# Reading side-chain swaps in a minibinder against a Variovorax isomerase

The target is an isomerase from Variovorax, or possibly one domain of it. The site combines a largely hydrophobic patch of strands, a polar helix and loop, and a pair of charged residues.

Target sequence: MTHSATVQTYSSAWSQATEQGIREALALCWTPASTYTDPITPTATGPEELAAVILDFRARYPGAFIVPASQLDVHHTVGRFAWLLKSPAPLEADGTAYGLEMDGFDYVEFSEDGGRILKITGFFGPLRA

Starting 75-residue minibinder: MLTPKELAKIAIKVLGGAAAGAKDVEYFKEQLEALAQYFEEKGSPEEKEIAEKILEVSEKYDDIKEMLKEFEKLF

Computed backbone of the complex, before any changes:
Amino acid sequence: MTHSATVQTYSSAWSQATEQGIREALALCWTPASTYTDPITPTATGPEELAAVILDFRARYPGAFIVPASQLDVHHTVGRFAWLLKSPAPLEADGTAYGLEMDGFDYVEFSEDGGRILKITGFFGPLRA
Amino acid sequence: MLTPKELAKIAIKVLGGAAAGAKDVEYFKEQLEALAQYFEEKGSPEEKEIAEKILEVSEKYDDIKEMLKEFEKLF
Repeated sequence: MTHSATVQTYSSAWSQATEQGIREALALCWTPASTYTDPITPTATGPEELAAVILDFRARYPGAFIVPASQLDVHHTVGRFAWLLKSPAPLEADGTAYGLEMDGFDYVEFSEDGGRILKITGFFGPLRA
Repeated sequence: MLTPKELAKIAIKVLGGAAAGAKDVEYFKEQLEALAQYFEEKGSPEEKEIAEKILEVSEKYDDIKEMLKEFEKLF
């Protein structure tokens, strides 16, 4: 997969209807050693731990979606993109209230061929002045 | 920076991929309604037109692949 296709597959995991769908999407773009972290998630290693993070998100915010909200900016084996979270219910993370929509950014470390994500580091909200 | 049409295109592709994996057209329609509401709330004429087109395709078709094909024509 291209870097862009890999990120799109990864992003789709956050919107899967079922645990099986989450696991299948991660099987295409993640590895047993891959890590995910954000301001409220301690490091999740491998697809099973990340699937648990995604399932907890789906349970906390039923009806919400997360989608990429920028083009993927890539050089060598690293990239970044913005995402948008829309929820029918008010969002709160890390002590901050975000209302019904929330922006964020992911830093991505890819495998050499761009077909796998080795690490996601997520950030919530805009850069602070 | 994404234009409203570029955001719709990326969002629909990601949501459609998720729904196709689950083979769940009703789930896709629910997510499309949420996306349309997002654009309606942004409120520009272009964003309201995007919201209308999303809902029209969602109501007209019951097949995820057909909906994705129609969205590619629109966005």

Binder helix 1 runs across target V67, P68 and A69 toward target Q8, S12 and S15. Helix 2 covers target F65 and L84 and forms salt bridges with target K86 and E101. All structures and binding effects here come from computation, not experiment.

## Trial 1: L15R, Y38G, K42E

In the presence of the binder swaps L15R, Y38G and K42E, predicted binding appears greatly diminished. Originally, L15 rests on target V67, Y38 covers target L84 and K86, and K42 pairs with target E101. The variant cannot be placed reliably. Charge on a greasy patch, a missing ring and repulsion between acids could each contribute.

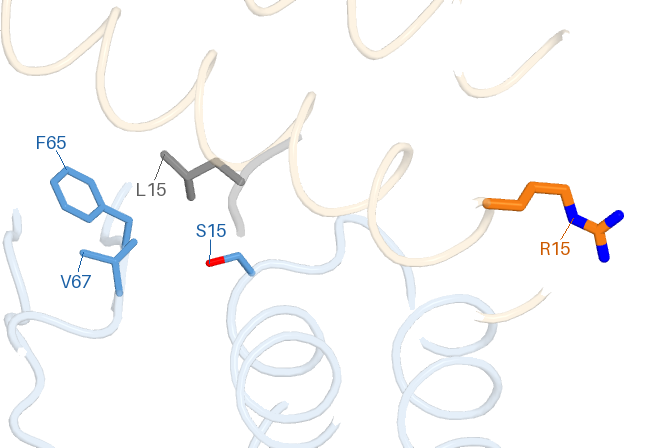
L15R, overlaid on the earlier design's pose, with the old side chain gray, the new one orange and target S15, F65 and V67 blue. Each close-up shows one of several predicted models, with close polar atoms joined by dashes; the text follows the consensus of the predictions, so the two can differ.

## Trial 2: K42Y

Relative to the starting design, K42Y sharply weakens the modelled association. Tyrosine cannot replace the positive charge that lysine offers target E101, and no dependable binding mode emerges. Since this swap comes alone, position 42 matters, probably through that salt bridge.

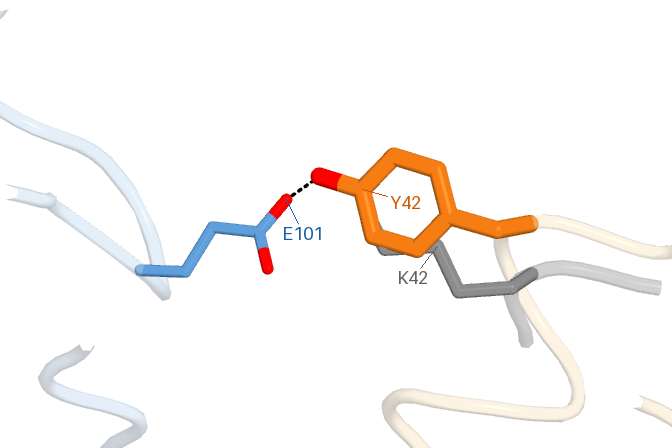
K42Y beside target E101.

## Trial 3: L7F, A18N, Q31S

Computed against the starting design, L7F, A18N and Q31S are strongly negative for binding. L7 ordinarily leans on target A69, A18 nestles against target S12, S15 and Q16, and Q31 only grazes the surface. Larger side chains at 7 and 18 may crowd helix 1 away, but the new complex is too uncertain to tell.

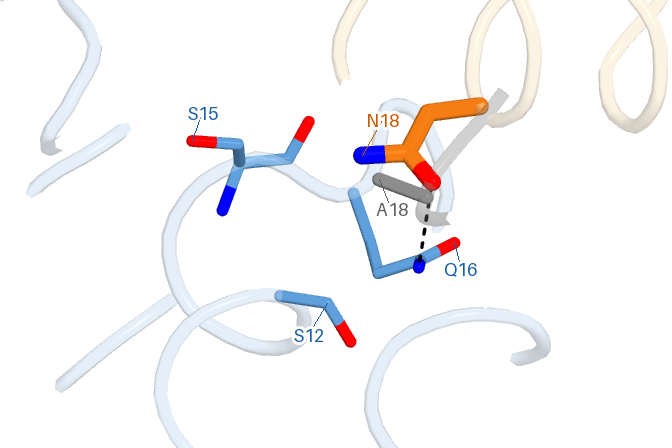
A18N with target S12, S15 and Q16.

## Trial 4: A11G, A18S, A34N

Due to A11G, A18S and A34N, the predicted interaction is badly undermined. The three alanines meet target V67, the stretch around target S15, and target F65, respectively. With no trustworthy pose, I can only infer that close methyl contacts respond poorly to being removed or made polar.

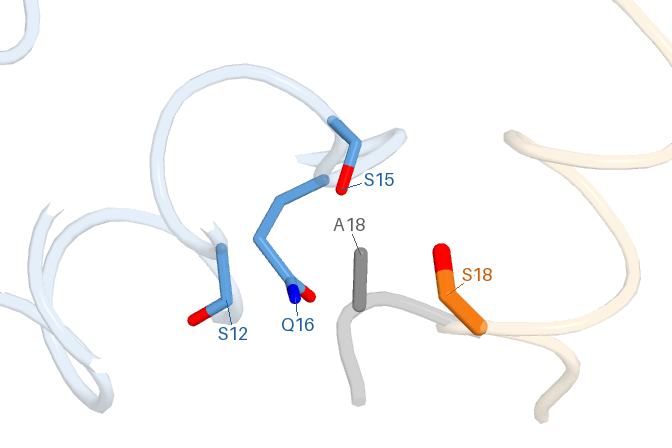
A18S near target S12, S15 and Q16.

## Trial 5: L7H, A11G, K13S

As far as computed binding goes, L7H, A11G and K13S are highly detrimental. The original residues touch target A69 and V67 and hydrogen-bond to target Q8, while the variant's placement is unresolved. Histidine is more polar than leucine, glycine can loosen a helix, and serine has little reach, so the blame may be shared.

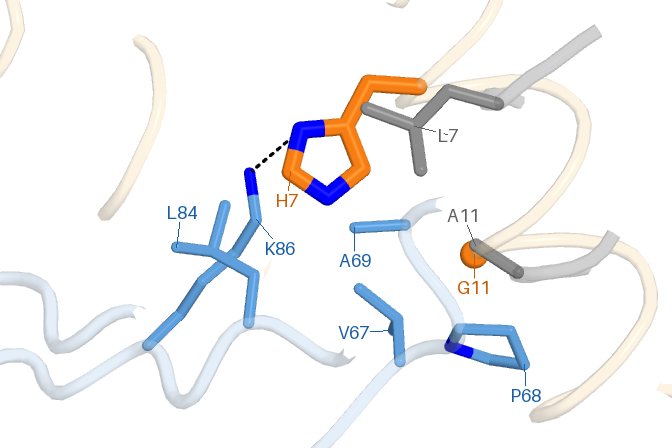
L7H and A11G with target V67, P68 and A69.

## Trial 6: L15I, A22T, L35Y

The binder with L15I, A22T and L35Y is predicted to be a much weaker hit than the start. L15 and L35 normally cover target V67 and F65, whereas A22 just brushes target Q16. No clear docking results. Reshaping the two leucines seems the likelier problem, though nothing isolates it.

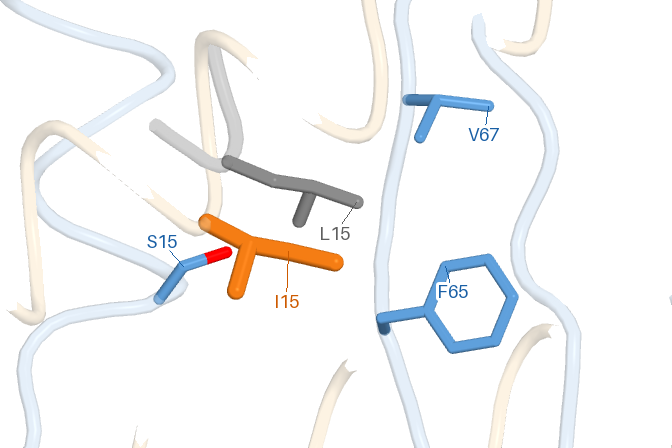
L15I beside target S15, F65 and V67.

## Trial 7: L15I, V25P, Y27L

With L15I, V25P and Y27L present, modelled binding appears severely diminished. Y27 lies along target S15, Q16 and A17 and hydrogen-bonds to the backbone of that serine, which a leucine side chain cannot do. V25 has no lasting target contact, but proline could disturb helix 2. The variant gives no credible pose for checking either idea.

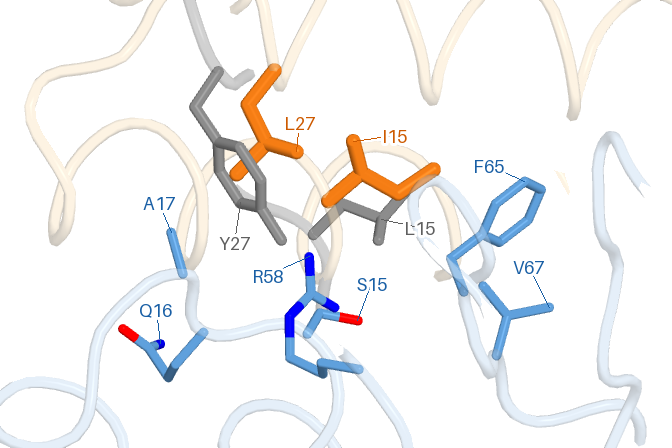
Y27L and L15I with target S15, Q16, A17, F65 and V67.

## Trial 8: V14N, G17Q, Y27L

Compared with the start, still the best design so far, V14N, G17Q and Y27L greatly weaken the predicted association. V14 sits among target Q8, S11, S12 and P68, while G17 hardly reaches target Q16. The new arrangement is uncertain, but a polar amide at 14 and loss of the Y27 hydroxyl are plausible costs.

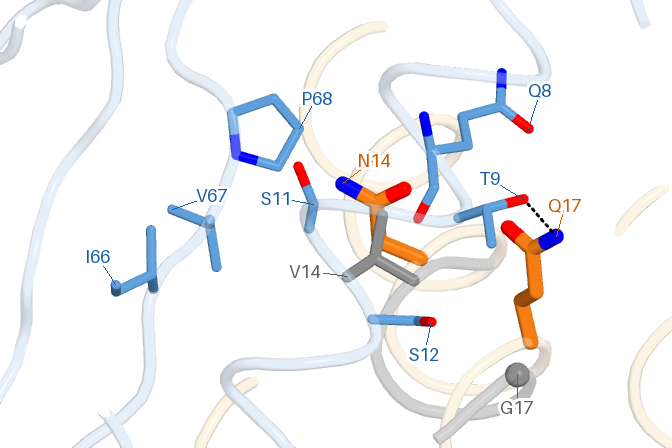
V14N and G17Q near target Q8, T9, S11, S12 and P68.

## Trial 9: G17M

The computed outcome of G17M is strongly positive for binding. Where glycine only skimmed target Q16, methionine lies against target Q8 and T9. Its flexible side chain probably fills unused space along the target helix, and replacing glycine may also steady binder helix 1. This becomes the best design so far.

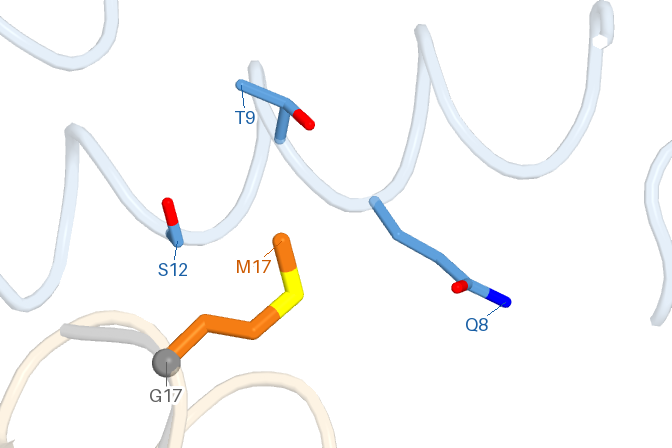
G17M with target Q8, T9 and S12.

## Trial 10: L35W

Owing to L35W, the modelled interaction is heavily undermined. Leucine touches target F65, and tryptophan keeps that contact while adding target V67 and L84. The contacts alone don't explain the loss, although the rigid ring may fit poorly between the proteins. Leucine stays.

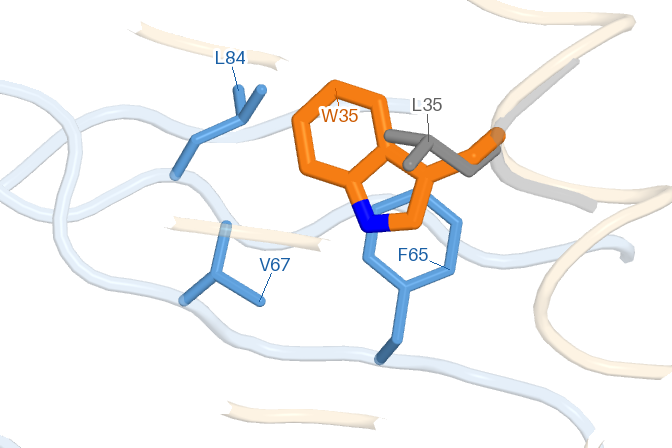
L35W beside target F65, V67 and L84.

## Trial 11: M17E, Y27L, Q31Y

For predicted binding, M17E, Y27L and Q31Y are detrimental. E17 trades methionine's packing for a hydrogen bond to target T9 and contact with target S12. L27 retains only target A17, giving up hydrogen bonds to the target's S15 backbone and R58. Y31 bonds to both and touches target F65, yet this apparently fails to compensate, and the set is dropped.

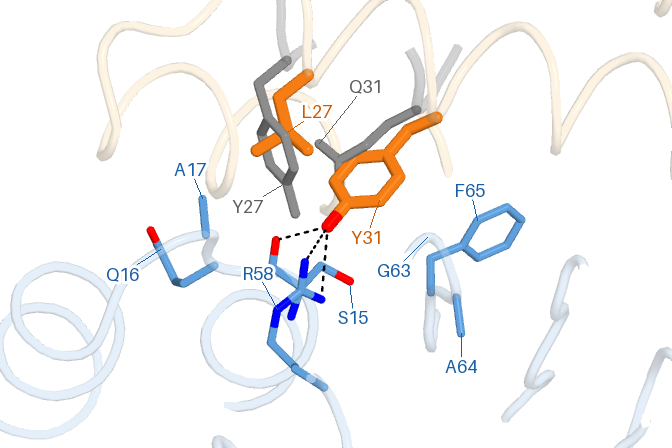
Y27L and Q31Y with target S15, A17, R58 and F65.

## Trial 12: I10E, L15F, G21N

The binder with I10E, L15F and G21N is a stronger predicted hit than the best design so far. N21 turns a marginal contact into hydrogen bonds with target Q16 and E24. F15 covers target F65 and V67 as leucine did, now with an aromatic face, and binder Y38 also reaches target F65.

These gains seem to outweigh looser contact between position 10 and target P68, and the loss of target Q8 contacts by binder K13 and V14. All three swaps carry forward.

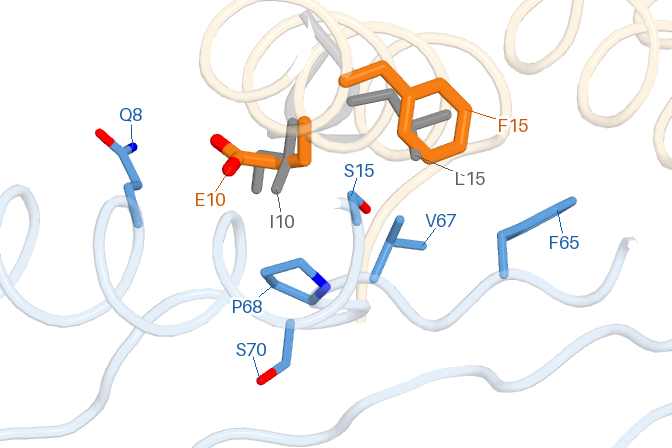
L15F and I10E with target Q8, F65, V67 and P68.

## Trial 13: E41D

In the presence of E41D, computed binding appears essentially unaffected. Both acids form a salt bridge with target K86, suggesting that the flexible lysine accommodates a shorter partner. The design keeps E41.

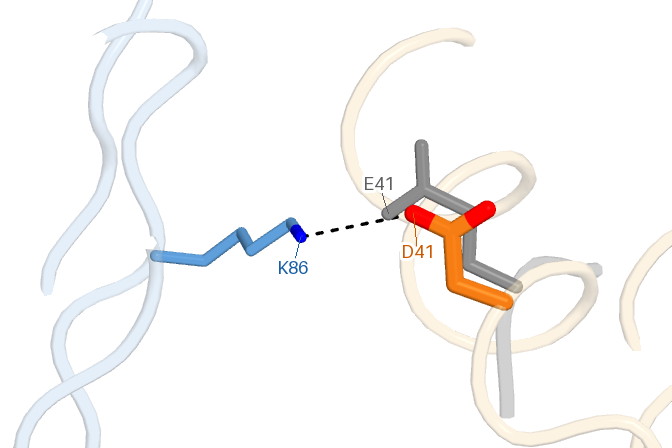
E41D beside target K86.

## Trial 14: A18M, L35T, K42N

Relative to the best design so far, A18M, L35T and K42N drastically weaken the predicted association. They add bulk where alanine meets target S15 and Q16, shrink the hydrophobic partner of target F65, and remove the charge facing target E101. Any of these could explain why no convincing complex forms.

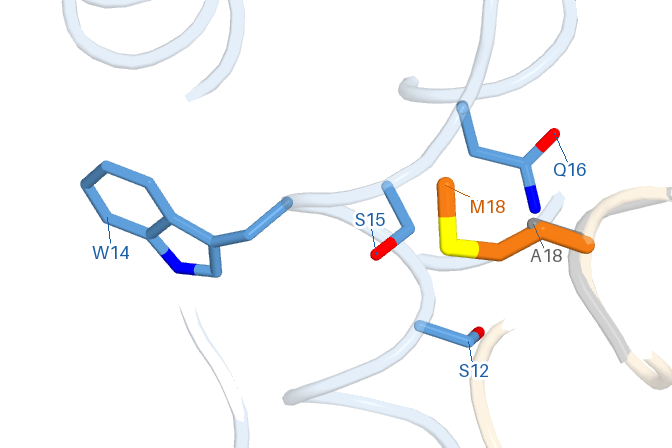
A18M, overlaid on the earlier design's pose, with target S12, W14, S15 and Q16.

## Trial 15: V14M, A20I, Q31F

Computed against the best design so far, V14M, A20I and Q31F are negative for binding. M14 adds contact with target S15, I20 stays off the interface, and F31 exchanges a hydrogen bond to the target's S15 backbone for packing against target F65.

The binder's N-terminus gains contacts, but M17 loses target Q8 and Y27 loses packing on target S15 and Q16. The added bulk may be displacing useful neighbours.

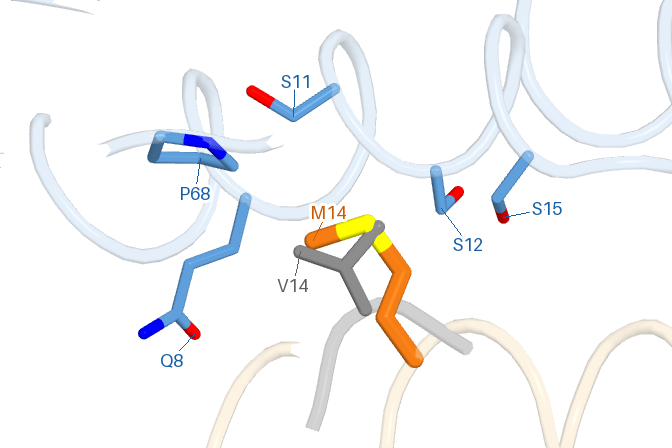
V14M among target S11, S12, S15 and P68.

## Trial 16: E10G

With E10G, the modelled interaction is largely undisturbed. Glutamate only grazes target Q8 and P68, and glycine makes no consistent contact, while binder K13 regains its hydrogen bond to target Q8. Position 10 looks peripheral, and E10 is retained.

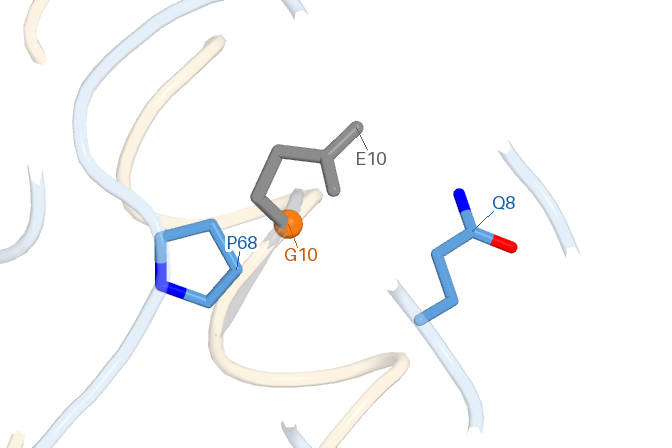
E10G near target Q8 and P68.

## Trial 17: E10G, F15A, L35R

As far as predicted binding goes, E10G, F15A and L35R are very detrimental. A15 no longer reaches target F65 and V67. R35 still touches target F65 but brings charge to a hydrophobic patch, and binder Y38 loses target L84. Since E10G alone was neutral, the other two swaps are the likely causes.

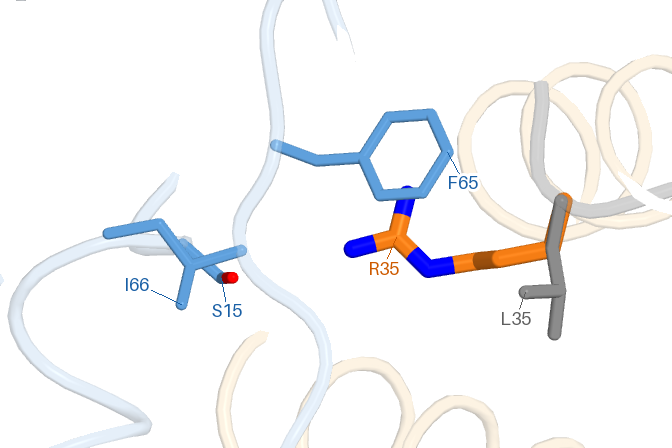
L35R with target S15, F65 and I66.

## Trial 18: K13Q, Q31L, G43D

The binder with K13Q, Q31L and G43D is a stronger computed hit than the best design so far. Q13 hydrogen-bonds to target Q8, which lysine was scarcely touching. L31 gives up the bond to the target's S15 backbone, and D43 sits in a loop without a steady target partner.

Elsewhere, binder M1 settles on target A69 and A82, and L2 forms a backbone-to-backbone hydrogen bond with target A69, although V14 loses target P68. No single swap can take the credit, and all three are kept.

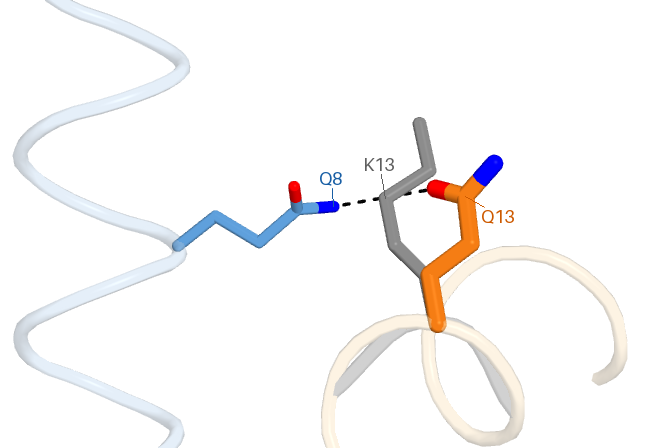
K13Q beside target Q8.

## What this target wants

The best design overall comes from trial 18 and is predicted to bind far better than the start. It carries I10E, K13Q, L15F, G17M, G21N, Q31L and G43D.

Final sequence: MLTPKELAKEAIQVFGMAAANAKDVEYFKELLEALAQYFEEKDSPEEKEIAEKILEVSEKYDDIKEMLKEFEKLF

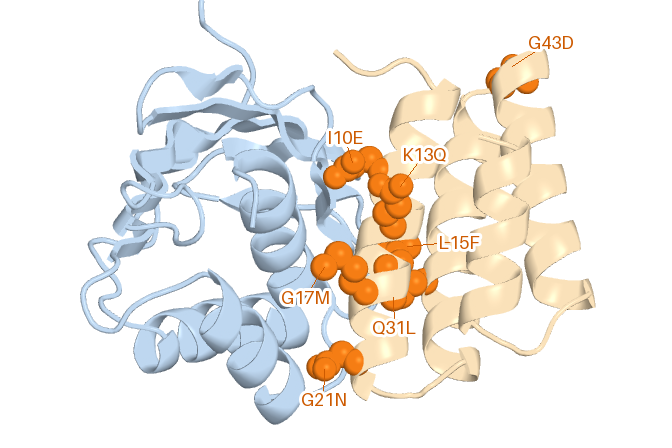
The final complex, with the target pale blue, the binder pale orange and side chains that differ from the start as orange spheres.

Over the target's strands, the predictions favor hydrophobic cover: binder A11 and F15 on target V67, and binder F15, A34, L35 and Y38 around target F65. Next to that patch, they favor lysine at 42 for target E101 and accept either acid at 41 for target K86.

Along the target's helices and adjoining loop, they favor methionine at binder position 17, the only gain traced to one swap. Amides at 13 and 21 supply hydrogen bonds, though each arrived with other swaps. Binder V14, small A18 and hydrogen-bonding Y27 look worth keeping, also on evidence from combined swaps.

The clearest things to avoid are tryptophan at 35 and tyrosine at 42. Every other set that replaced L35 or K42 also fared much worse in the predictions, as did those that enlarged A18 or put arginine or alanine at 15.